Student: A proline, its side chain looped back onto its own backbone, sits on a strand at this site. It belongs to our target, a phage protein of the NinX family from Comamonadaceae.

Target sequence: MSNKLIALHGAALDKACAFALGWKLHETANPKDAFYLTEGKPVLVDFWKPTQSARQCMRLMLDHSIGTRPIGKTGIWQATIETDTQTFEAKAKRLHEAVCRCFLMHQVAQGKISEDDVLHLN

Starting design, a 67-residue minibinder: PESLEEVLEEIYEENPGWVVDLLRQAAEAGGSSVLDLFDAAKRVLDRSGNEELKRKADEIEEERRRQ

Folding the sequences together gives this model.
């Protein structure tokens, strides 16, 4: 996909994944109080870190059928989502980043969020 | 723009337990530095009519203080 999407990492990638889940940001006077409105429980912005949290990353993998594998002896991880018509792949040195990036690419391709919206988050 | 307390009251009306979950997240994520959201959520729960959720909120506050 776009070179701009594959360059996302850290907090920027975390935030992009939240928007890719369809979550809405509720901004506050103090940004530390900001939280996402979801279809269920609200989630504090500073609590949402799927690029770092094993539990949150695992939830994404399970909910969206994201597979992972190491690429030979390169030290690089590949994450994969397979659909009936397409395969989405992302690579990163960190497993959690590969998963989140793959998820984001899939959601952009499905029209859940536009690439422009993702890049304007940061 | 709505105040933090007004938004939390709207969330409370939809699902009171979600305000408790936000209180817990605020206690875990920011420690003392997330005081506005924590304090606002606590106030909403304290004046609610739900004794069970008020007790849970008190427990969360006490756990944070002991940490």
């Amino acid at each position: 996909m776009s070179n701009k999407l594959i360059a996302l990492h850290g907090a920027a990638l975390d935030k992009a994944c939240a928007f890719a889940l369809g979550w809405k940001l509720h901004e506050t006077a103090n940004p530390k109080d900001a939280f996402y409105l979801t279809e269920g429980k609200p989630v504090l912005v500073d609590f949402w870190k799927p690029t770092q949290s094993a539990r949150q990353c695992m939830r994404l993998m399970l909910d969206h059928s994201i597979g992972t594998r190491p690429i030979g002896k390169t030290g690089i991880w590949q994450a994969t989502i397979e659909t009936d018509t397409q395969t989405f792949e992302a690579k990163a040195k960190r497993l959690h980043e590969a998963v989140c990036r793959c998820f984001l690419m899939h959601q952009v391709a499905q029209g859940k969020i536009s690439e422009d919206d993702v890049l304007h988050l940061n | 723009p709505e105040s933090l307390e007004e938004v939390l009251e709207e969330i409370y009306e939809e699902n009171p337990g979600w305000v408790v979950d936000l209180l817990r997240q605020a206690a875990e994520a920011g420690g003392s530095s997330v005081l506005d959201l924590f304090d606002a959520a606590k106030r909403v729960l304290d004046r609610s009519g739900n004794e069970e959720l008020k007790r849970k909120a008190d427990e969360i506050e006490e756990e944070r203080r002991r940490q």

Tutor: That is target Pro42, which the binder initially meets with Ile11, Trp18, Leu22 and Gln25. Every structure and binding outcome here is computed, and none has been measured. Each candidate carries replacements in the binder and is compared with the incumbent, the best design so far.

Student: True or false: p.Val7Asn with p.Ile11Ala weakens binding.

Tutor: True, predicted binding is far weaker. Val7 rests against target His26, and Ile11 against target Phe35 and Pro42. The candidate has no reliable placement on the target. Alanine probably leaves that greasy patch uncovered, though the polar asparagine may share the blame.

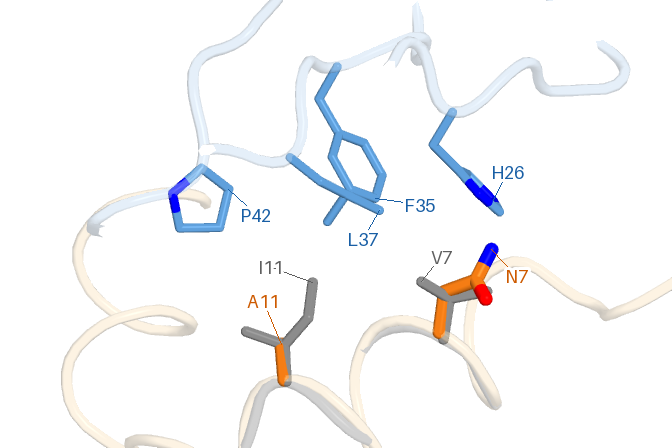
Binder replacements p.Val7Asn and p.Ile11Ala are laid onto the earlier pose near target His26, Phe35 and Pro42, with old side chains gray, new ones orange and target residues blue. These views use one predicted model apiece and draw its polar contacts as dashes; the description keeps to bonds found in a majority of the models.

Student: Predict the consequence of p.Trp18Asp with p.Asp21Ala.

Tutor: Probably weaker engagement. Trp18 lies across target Gly40, Lys41 and Pro42, and Asp21 also meets that lysine. The new binding position is uncertain. A short, charged aspartate is presumably a poor substitute for a broad ring, and alanine removes an acid beside a positive charge.

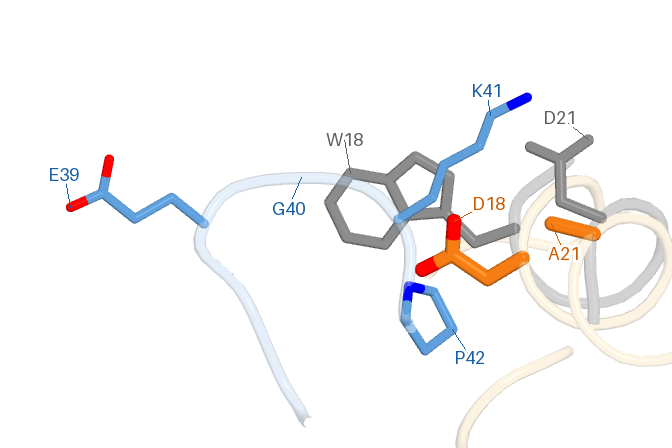
Here p.Trp18Asp and p.Asp21Ala appear with target Glu39, Gly40, Lys41 and Pro42.

Student: Is p.Ser33Val with p.Leu37Val a gain or a loss?

Tutor: A predicted gain, and both replacements carry forward. Position 33, in the binder's third helix, has no steady contact before or after. Val37 keeps the leucine's contact and backbone hydrogen bond with target Asp33. These unchanged contacts don't explain the improvement.

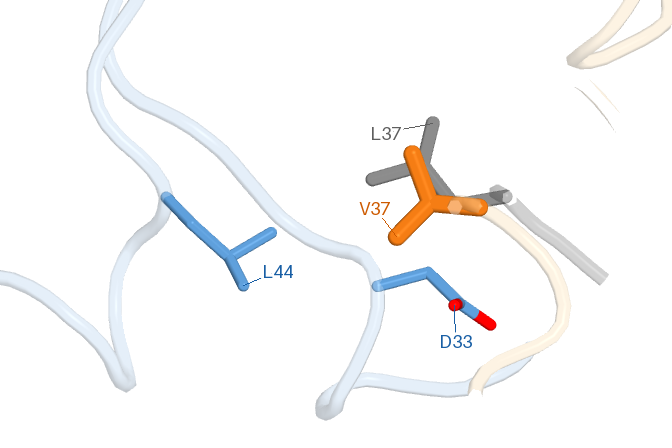
The replacement p.Leu37Val is shown beside target Asp33 and Leu44.

Student: In which direction do p.Trp18Asp and p.Gln25Met push binding?

Tutor: Sharply downward in the prediction, with no dependable pose. Besides losing the tryptophan, the second helix loses Gln25, which hydrogen-bonds to the backbone of target Pro42 and Leu44 and leans on target Val43 and Phe47. Methionine has similar reach but no amide for those bonds, so both changes could hurt.

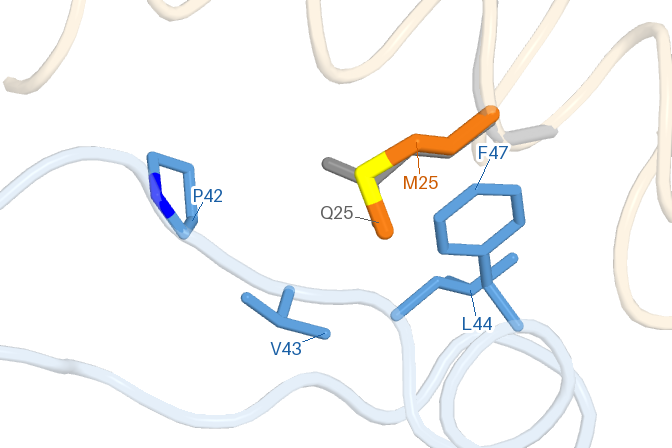
On the earlier pose, p.Gln25Met is drawn with target Pro42, Val43, Leu44 and Phe47.

Student: True or false: p.Leu22Phe with p.Gln25Tyr makes a weaker binder.

Tutor: True, much weaker as modelled, and its position is unresolved. In the incumbent, Leu22 only grazes target Pro42 and Leu44, while Gln25 bonds to their backbone. Two aromatic rings may crowd that strand, and tyrosine is unlikely to reproduce the amide's bonding geometry.

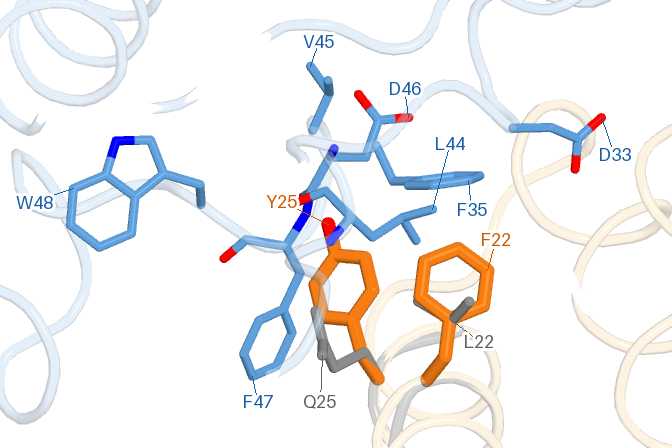
Laid onto the earlier pose, p.Gln25Tyr and p.Leu22Phe appear near target Phe35, Leu44 and Phe47.

Student: What should p.Leu22Tyr with p.Glu28Phe do to engagement?

Tutor: Probably weaken it greatly. Leu22's light contact with the strand and Glu28's contact with target Phe47 give way to an uncertain pose. Pairing phenylalanines might sound attractive, but rings need room. Position 22 may lack it, although neither ring there is tested alone.

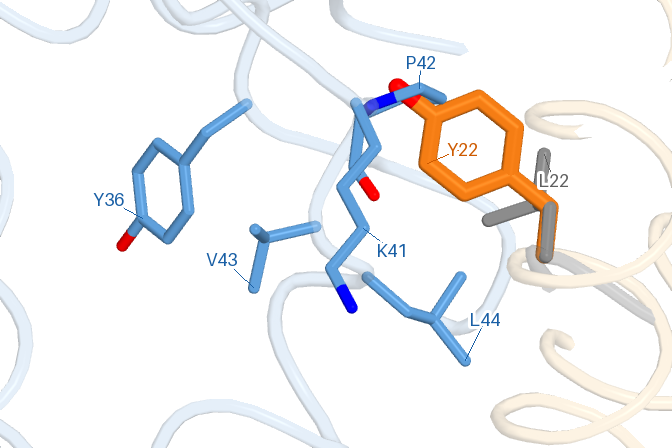
The earlier pose is used to show p.Leu22Tyr by target Pro42, Val43 and Leu44.

Student: Do p.Trp18Gln and p.Asp21Gln amount to a gain or a loss?

Tutor: A large predicted loss, with no convincing fit. In this incumbent Asp21 forms a salt bridge with target Lys41, which neutral glutamine cannot keep. At position 18, a flexible amide probably covers target Gly40 through Pro42 less well than the flat tryptophan does.

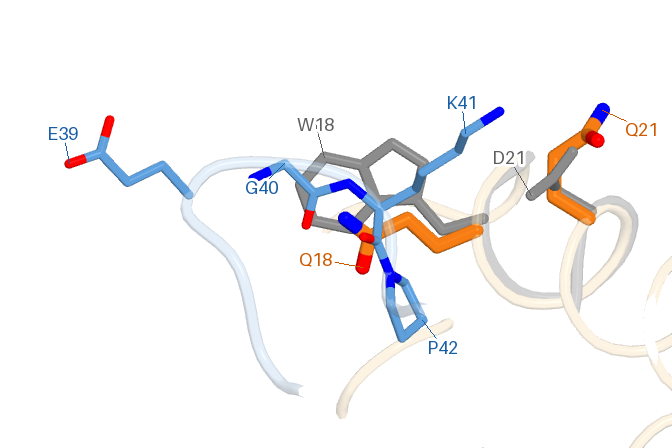
Target Glu39 through Pro42 accompany p.Trp18Gln and p.Asp21Gln on the earlier pose.

Student: Which way does binding move with p.Pro1His and p.Val7Ser?

Tutor: Upward, by prediction, making this the incumbent. Val7 simply rests on target His26, whereas Ser7 hydrogen-bonds to it. Position 1 has no steady contact as either residue. Elsewhere, binder Ala29 gains contact with target Phe47 and binder Val37 with target Leu44, while Asp21 loses its salt bridge. A small hydroxyl plausibly suits histidine's polar ring, but the credit belongs to the pair.

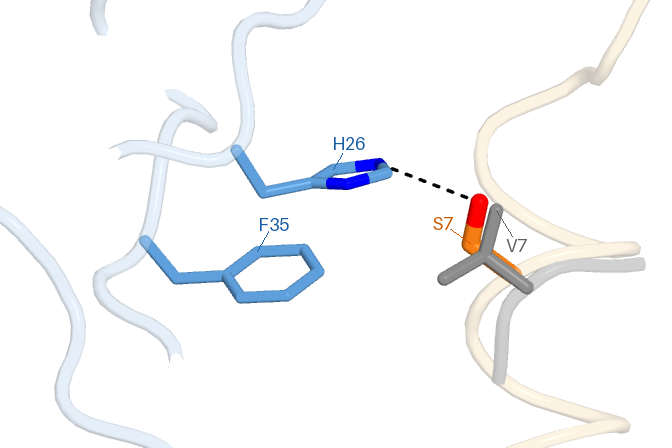
The replacement p.Val7Ser is drawn beside target His26 and Phe35.

Student: True or false: p.Ser7Leu with p.Val37Phe weakens binding.

Tutor: True, the computed drop is steep, and no trustworthy pose emerges. Leucine cannot make Ser7's hydrogen bond to target His26. Phenylalanine also puts a large ring where Val37 fits against target Asp33 and Leu44, so crowding may add to the damage.

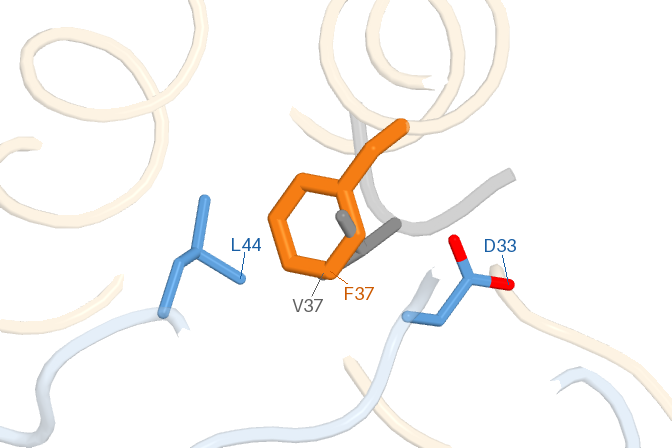
Here p.Val37Phe appears with target Asp33 and Leu44.

Student: Predict the effect of p.Ile11Thr with p.Val37Ile.

Tutor: Probably far weaker engagement, with the binder's placement in doubt. Threonine keeps isoleucine's branching but brings a hydroxyl to target Phe35 and Pro42, which likely prefer hydrocarbon. Ile37 adds a carbon beside target Asp33 and Leu44. This pair alone cannot separate their effects.

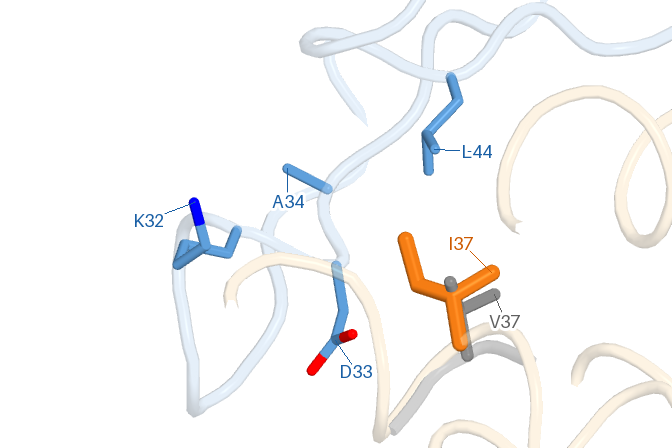
Overlaid on the earlier pose, p.Val37Ile sits near target Lys32, Asp33 and Leu44.

Student: Is p.Leu35Thr with p.Val37Leu a gain or a loss?

Tutor: A heavy loss in the model. Binder Leu35 brushes target Lys32, Asp33 and Leu44, while threonine brushes only the aspartate. Leu37 keeps valine's backbone hydrogen bond and contact with target Asp33 but loses target Leu44. Binder Ala29 leaves target Asp46 and Phe47, although binder Leu22 gains target Phe35. The helices seem to sit differently, and perhaps less snugly.

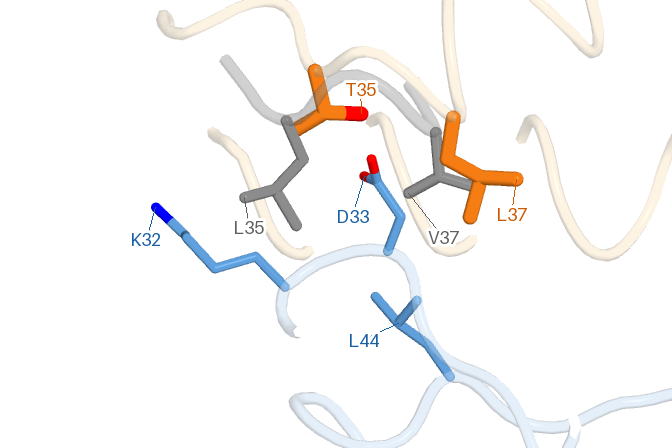
Target Lys32, Asp33 and Leu44 are shown with p.Val37Leu and p.Leu35Thr.

Student: Where do p.Glu28Asp and p.Val37Ile take binding?

Tutor: Downward, the prediction says. The shorter Asp28 hardly reaches target Phe47, which glutamate lies against. Ile37 keeps valine's contacts and adds target Phe35, so an extra contact does not guarantee improvement. Because Ile37 allows a pose here, the threonine at position 11 looks more suspect in the earlier pairing.

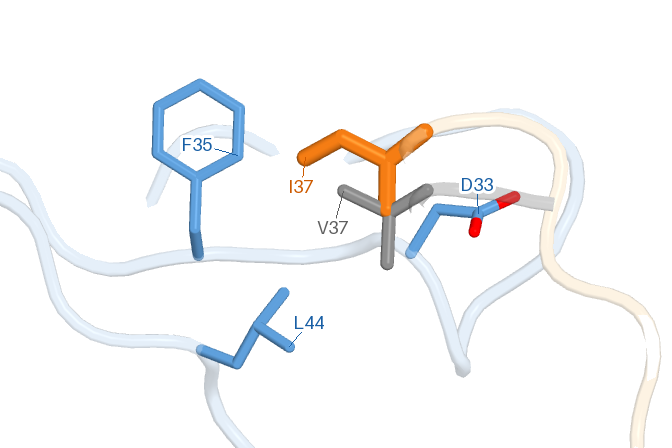
The replacement p.Val37Ile is pictured with target Asp33, Phe35 and Leu44.

Student: True or false: p.Gln25Asn with p.Leu35Glu gives a weaker binder.

Tutor: True, it is expected to be far weaker, with no clear binding position. Asparagine retains the amide but is one carbon shorter, perhaps too short for the backbone of target Pro42 and Leu44. Glu35 also brings negative charge to a spot where leucine skims target Asp33.

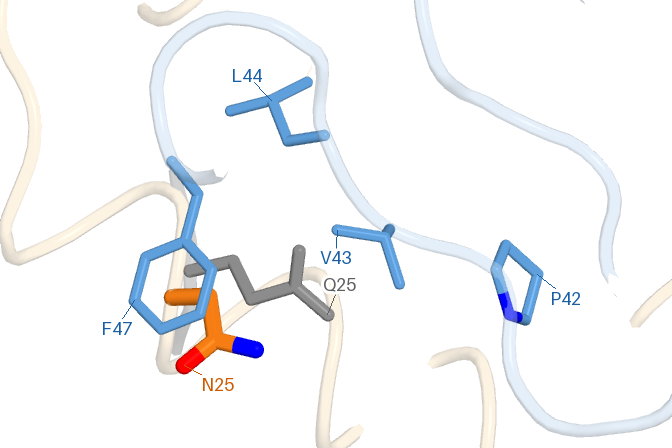
Placed on the earlier pose, p.Gln25Asn is shown with target Pro42, Val43, Leu44 and Phe47.

Student: What follows for engagement from p.Ser7Gly with p.Glu28Tyr?

Tutor: Probably a severe weakening, and the complex cannot be modelled reliably. Glycine drops the hydroxyl that bonds to target His26 and may loosen the first helix. Tyrosine replaces Glu28 against target Phe47, where its bulk may fit badly. Either could be responsible.

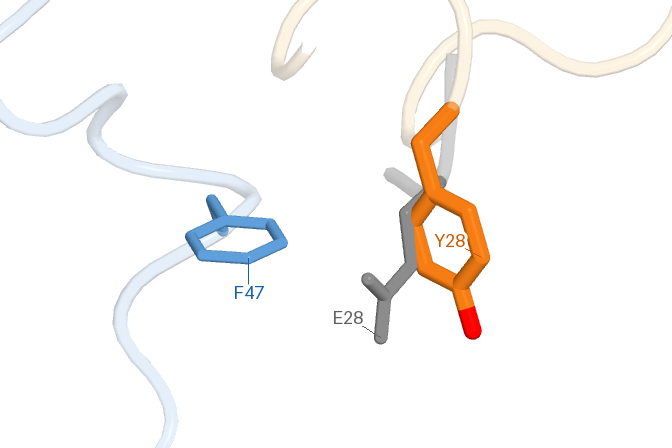
Here p.Glu28Tyr is drawn next to target Phe47.

Student: Gain or loss for p.Glu2Ser with p.Trp18Met?

Tutor: A big predicted loss, again without a settled pose. Binder Glu2, in the opening loop, has only a faint contact with target His26, so I suspect position 18 more. Methionine is hydrophobic but narrow. Like aspartate and glutamine, it lacks the flat face that tryptophan lays over target Gly40 through Pro42.

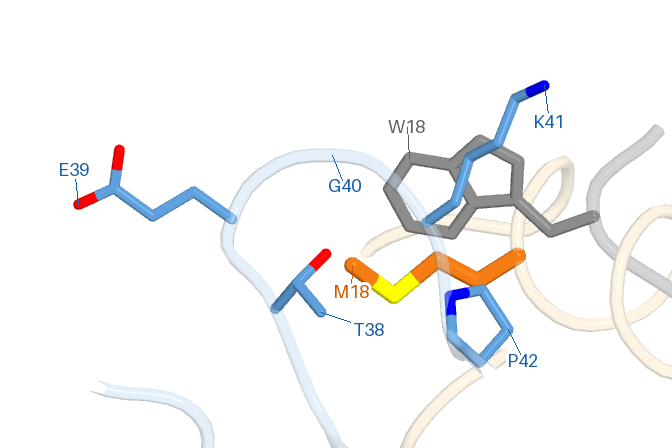
The replacement p.Trp18Met appears along target Thr38 through Pro42.

Student: In which direction do p.Asp36Arg and p.Asp58Glu push binding?

Tutor: Strongly upward in the prediction, and both enter the incumbent. Binder Asp36 makes a backbone hydrogen bond to target Asp33 but holds a like charge close to it. Arg36 instead lies against that aspartate and forms a salt bridge. Position 58, in the fourth helix, has no steady contact either way, so turning repulsion into attraction is the likelier cause.

Other contacts shift too. Binder His1 now hydrogen-bonds to target Glu27, and binder Glu2 bonds to target His26 and, backbone to backbone, to target Ala29. Meanwhile binder Asp21 lets go of target Lys41, and binder Val37 of target Asp33.

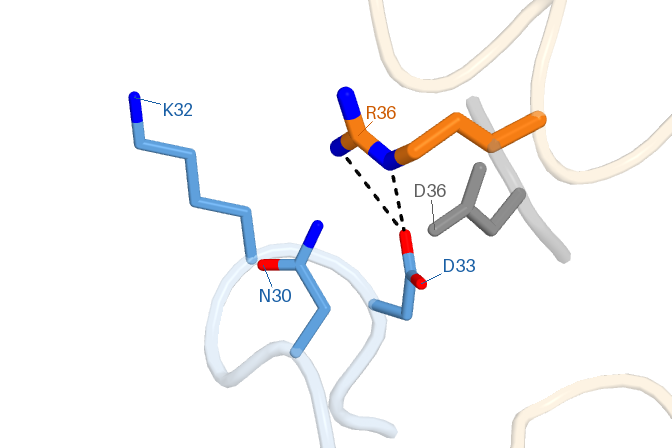
Target Asn30, Lys32 and Asp33 are drawn with p.Asp36Arg.

Student: True or false: p.Ser7Asn with p.Ile11Ala weakens binding.

Tutor: True, by a wide computed margin, and the pose becomes doubtful. Ser7 now touches target Phe35 as well as bonding to target His26, and asparagine may be too large to do both. Ala11 presumably falls short of target Phe35 and Pro42. The same two residues fare badly in the starting design, and the improvements since do not rescue them.

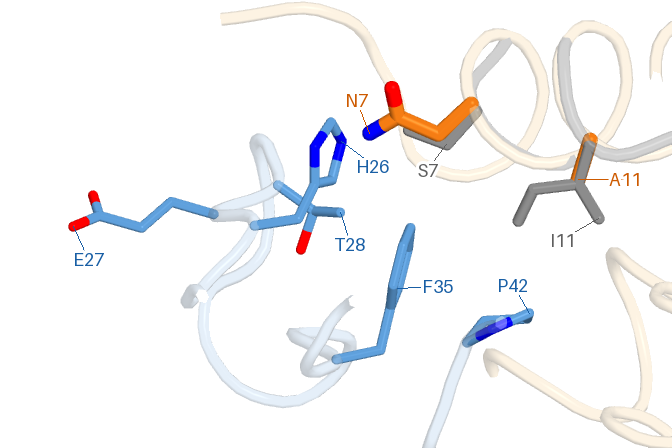
Set on the earlier pose, p.Ser7Asn and p.Ile11Ala appear near target His26, Phe35 and Pro42.

Student: Predict the consequence of p.Glu14Pro with p.Val33Ile.

Tutor: Probably much weaker engagement, with no credible placement. Binder Glu14 just brushes target Glu39 and Gly40, and binder Val33 is equally marginal against target Lys32, Asp33 and Asp46. Such light contacts explain little. Proline lacks the backbone hydrogen that a helix uses for bonding, so it may distort the end of the first helix.

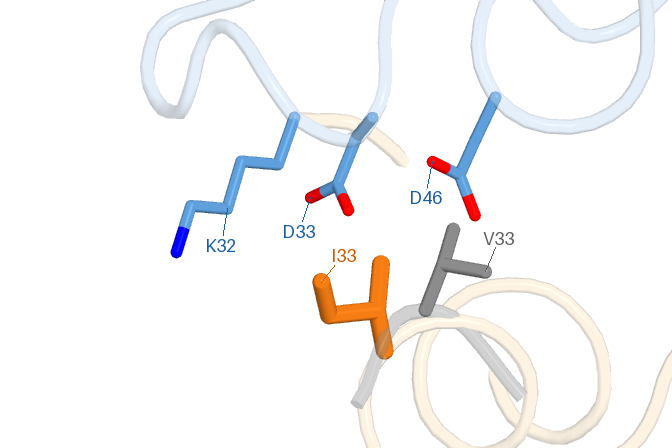
The replacement p.Val33Ile is shown with target Lys32, Asp33 and Asp46.

Student: Would you call p.Glu28Lys with p.Ala29Ser a gain or a loss?

Tutor: A large loss, as predicted. Binder Glu28 lies on target Phe47 and now forms a salt bridge with target Arg55. Lysine holds neither contact, plausibly because the arginine repels it. Binder Ala29 sits against target Asp46 and Phe47, whereas serine only grazes the ring. Binder Arg36 also loses its close packing with target Asp33. New contacts from binder Asp21 to target Lys41 and from binder Val33 to target Lys32 do not compensate.

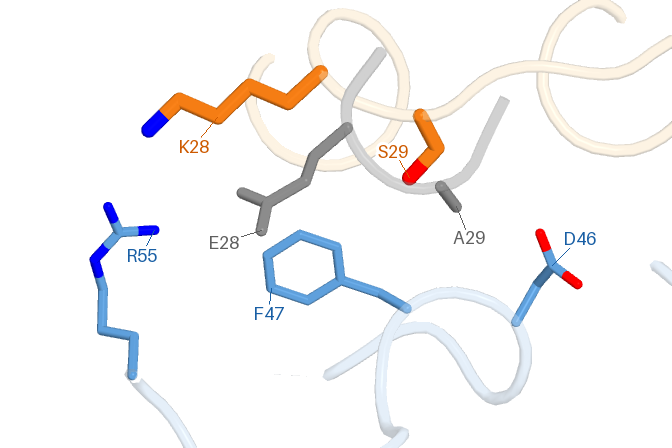
Here p.Ala29Ser and p.Glu28Lys appear with target Asp46, Phe47 and Arg55.

Student: Which design comes out best overall?

Tutor: The one carrying p.Pro1His, p.Val7Ser, p.Ser33Val, p.Asp36Arg, p.Leu37Val and p.Asp58Glu. It is predicted to bind far better than the start, and its interface is modelled with confidence.

Final sequence: HESLEESLEEIYEENPGWVVDLLRQAAEAGGSVVLRVFDAAKRVLDRSGNEELKRKAEEIEEERRRQ

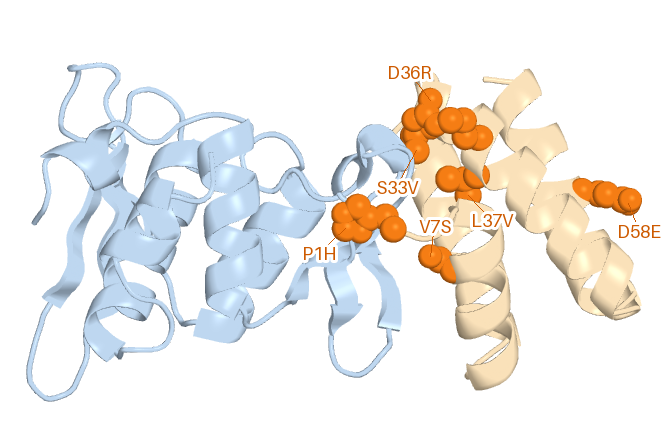
The whole final complex shows the target in pale blue and the binder in pale orange, with side chains that differ from the start as orange spheres.

Student: So what does this target want from a binder?

Tutor: The predictions favor hydrophobic cover around target Phe35, Pro42 and Leu44, supplied by the binder's Ile11, broad Trp18, Leu22 and compact Val37. They favor polar groups with the right reach: Gln25 for the target strand's backbone, and a small Ser7 for target His26, with binder His1 and Glu2 adding hydrogen bonds nearby. They also favor complementary charges, with binder Arg36 at target Asp33 and binder Glu28 at target Arg55, while little Ala29 tucks against target Phe47.

They disfavor shrinking binder positions 11, 18 or 25, putting aromatic rings at 22, 25, 28 or 37, introducing proline into the first helix, and facing a target charge with its like. Since every candidate changes two residues, these preferences are inferences from pairs.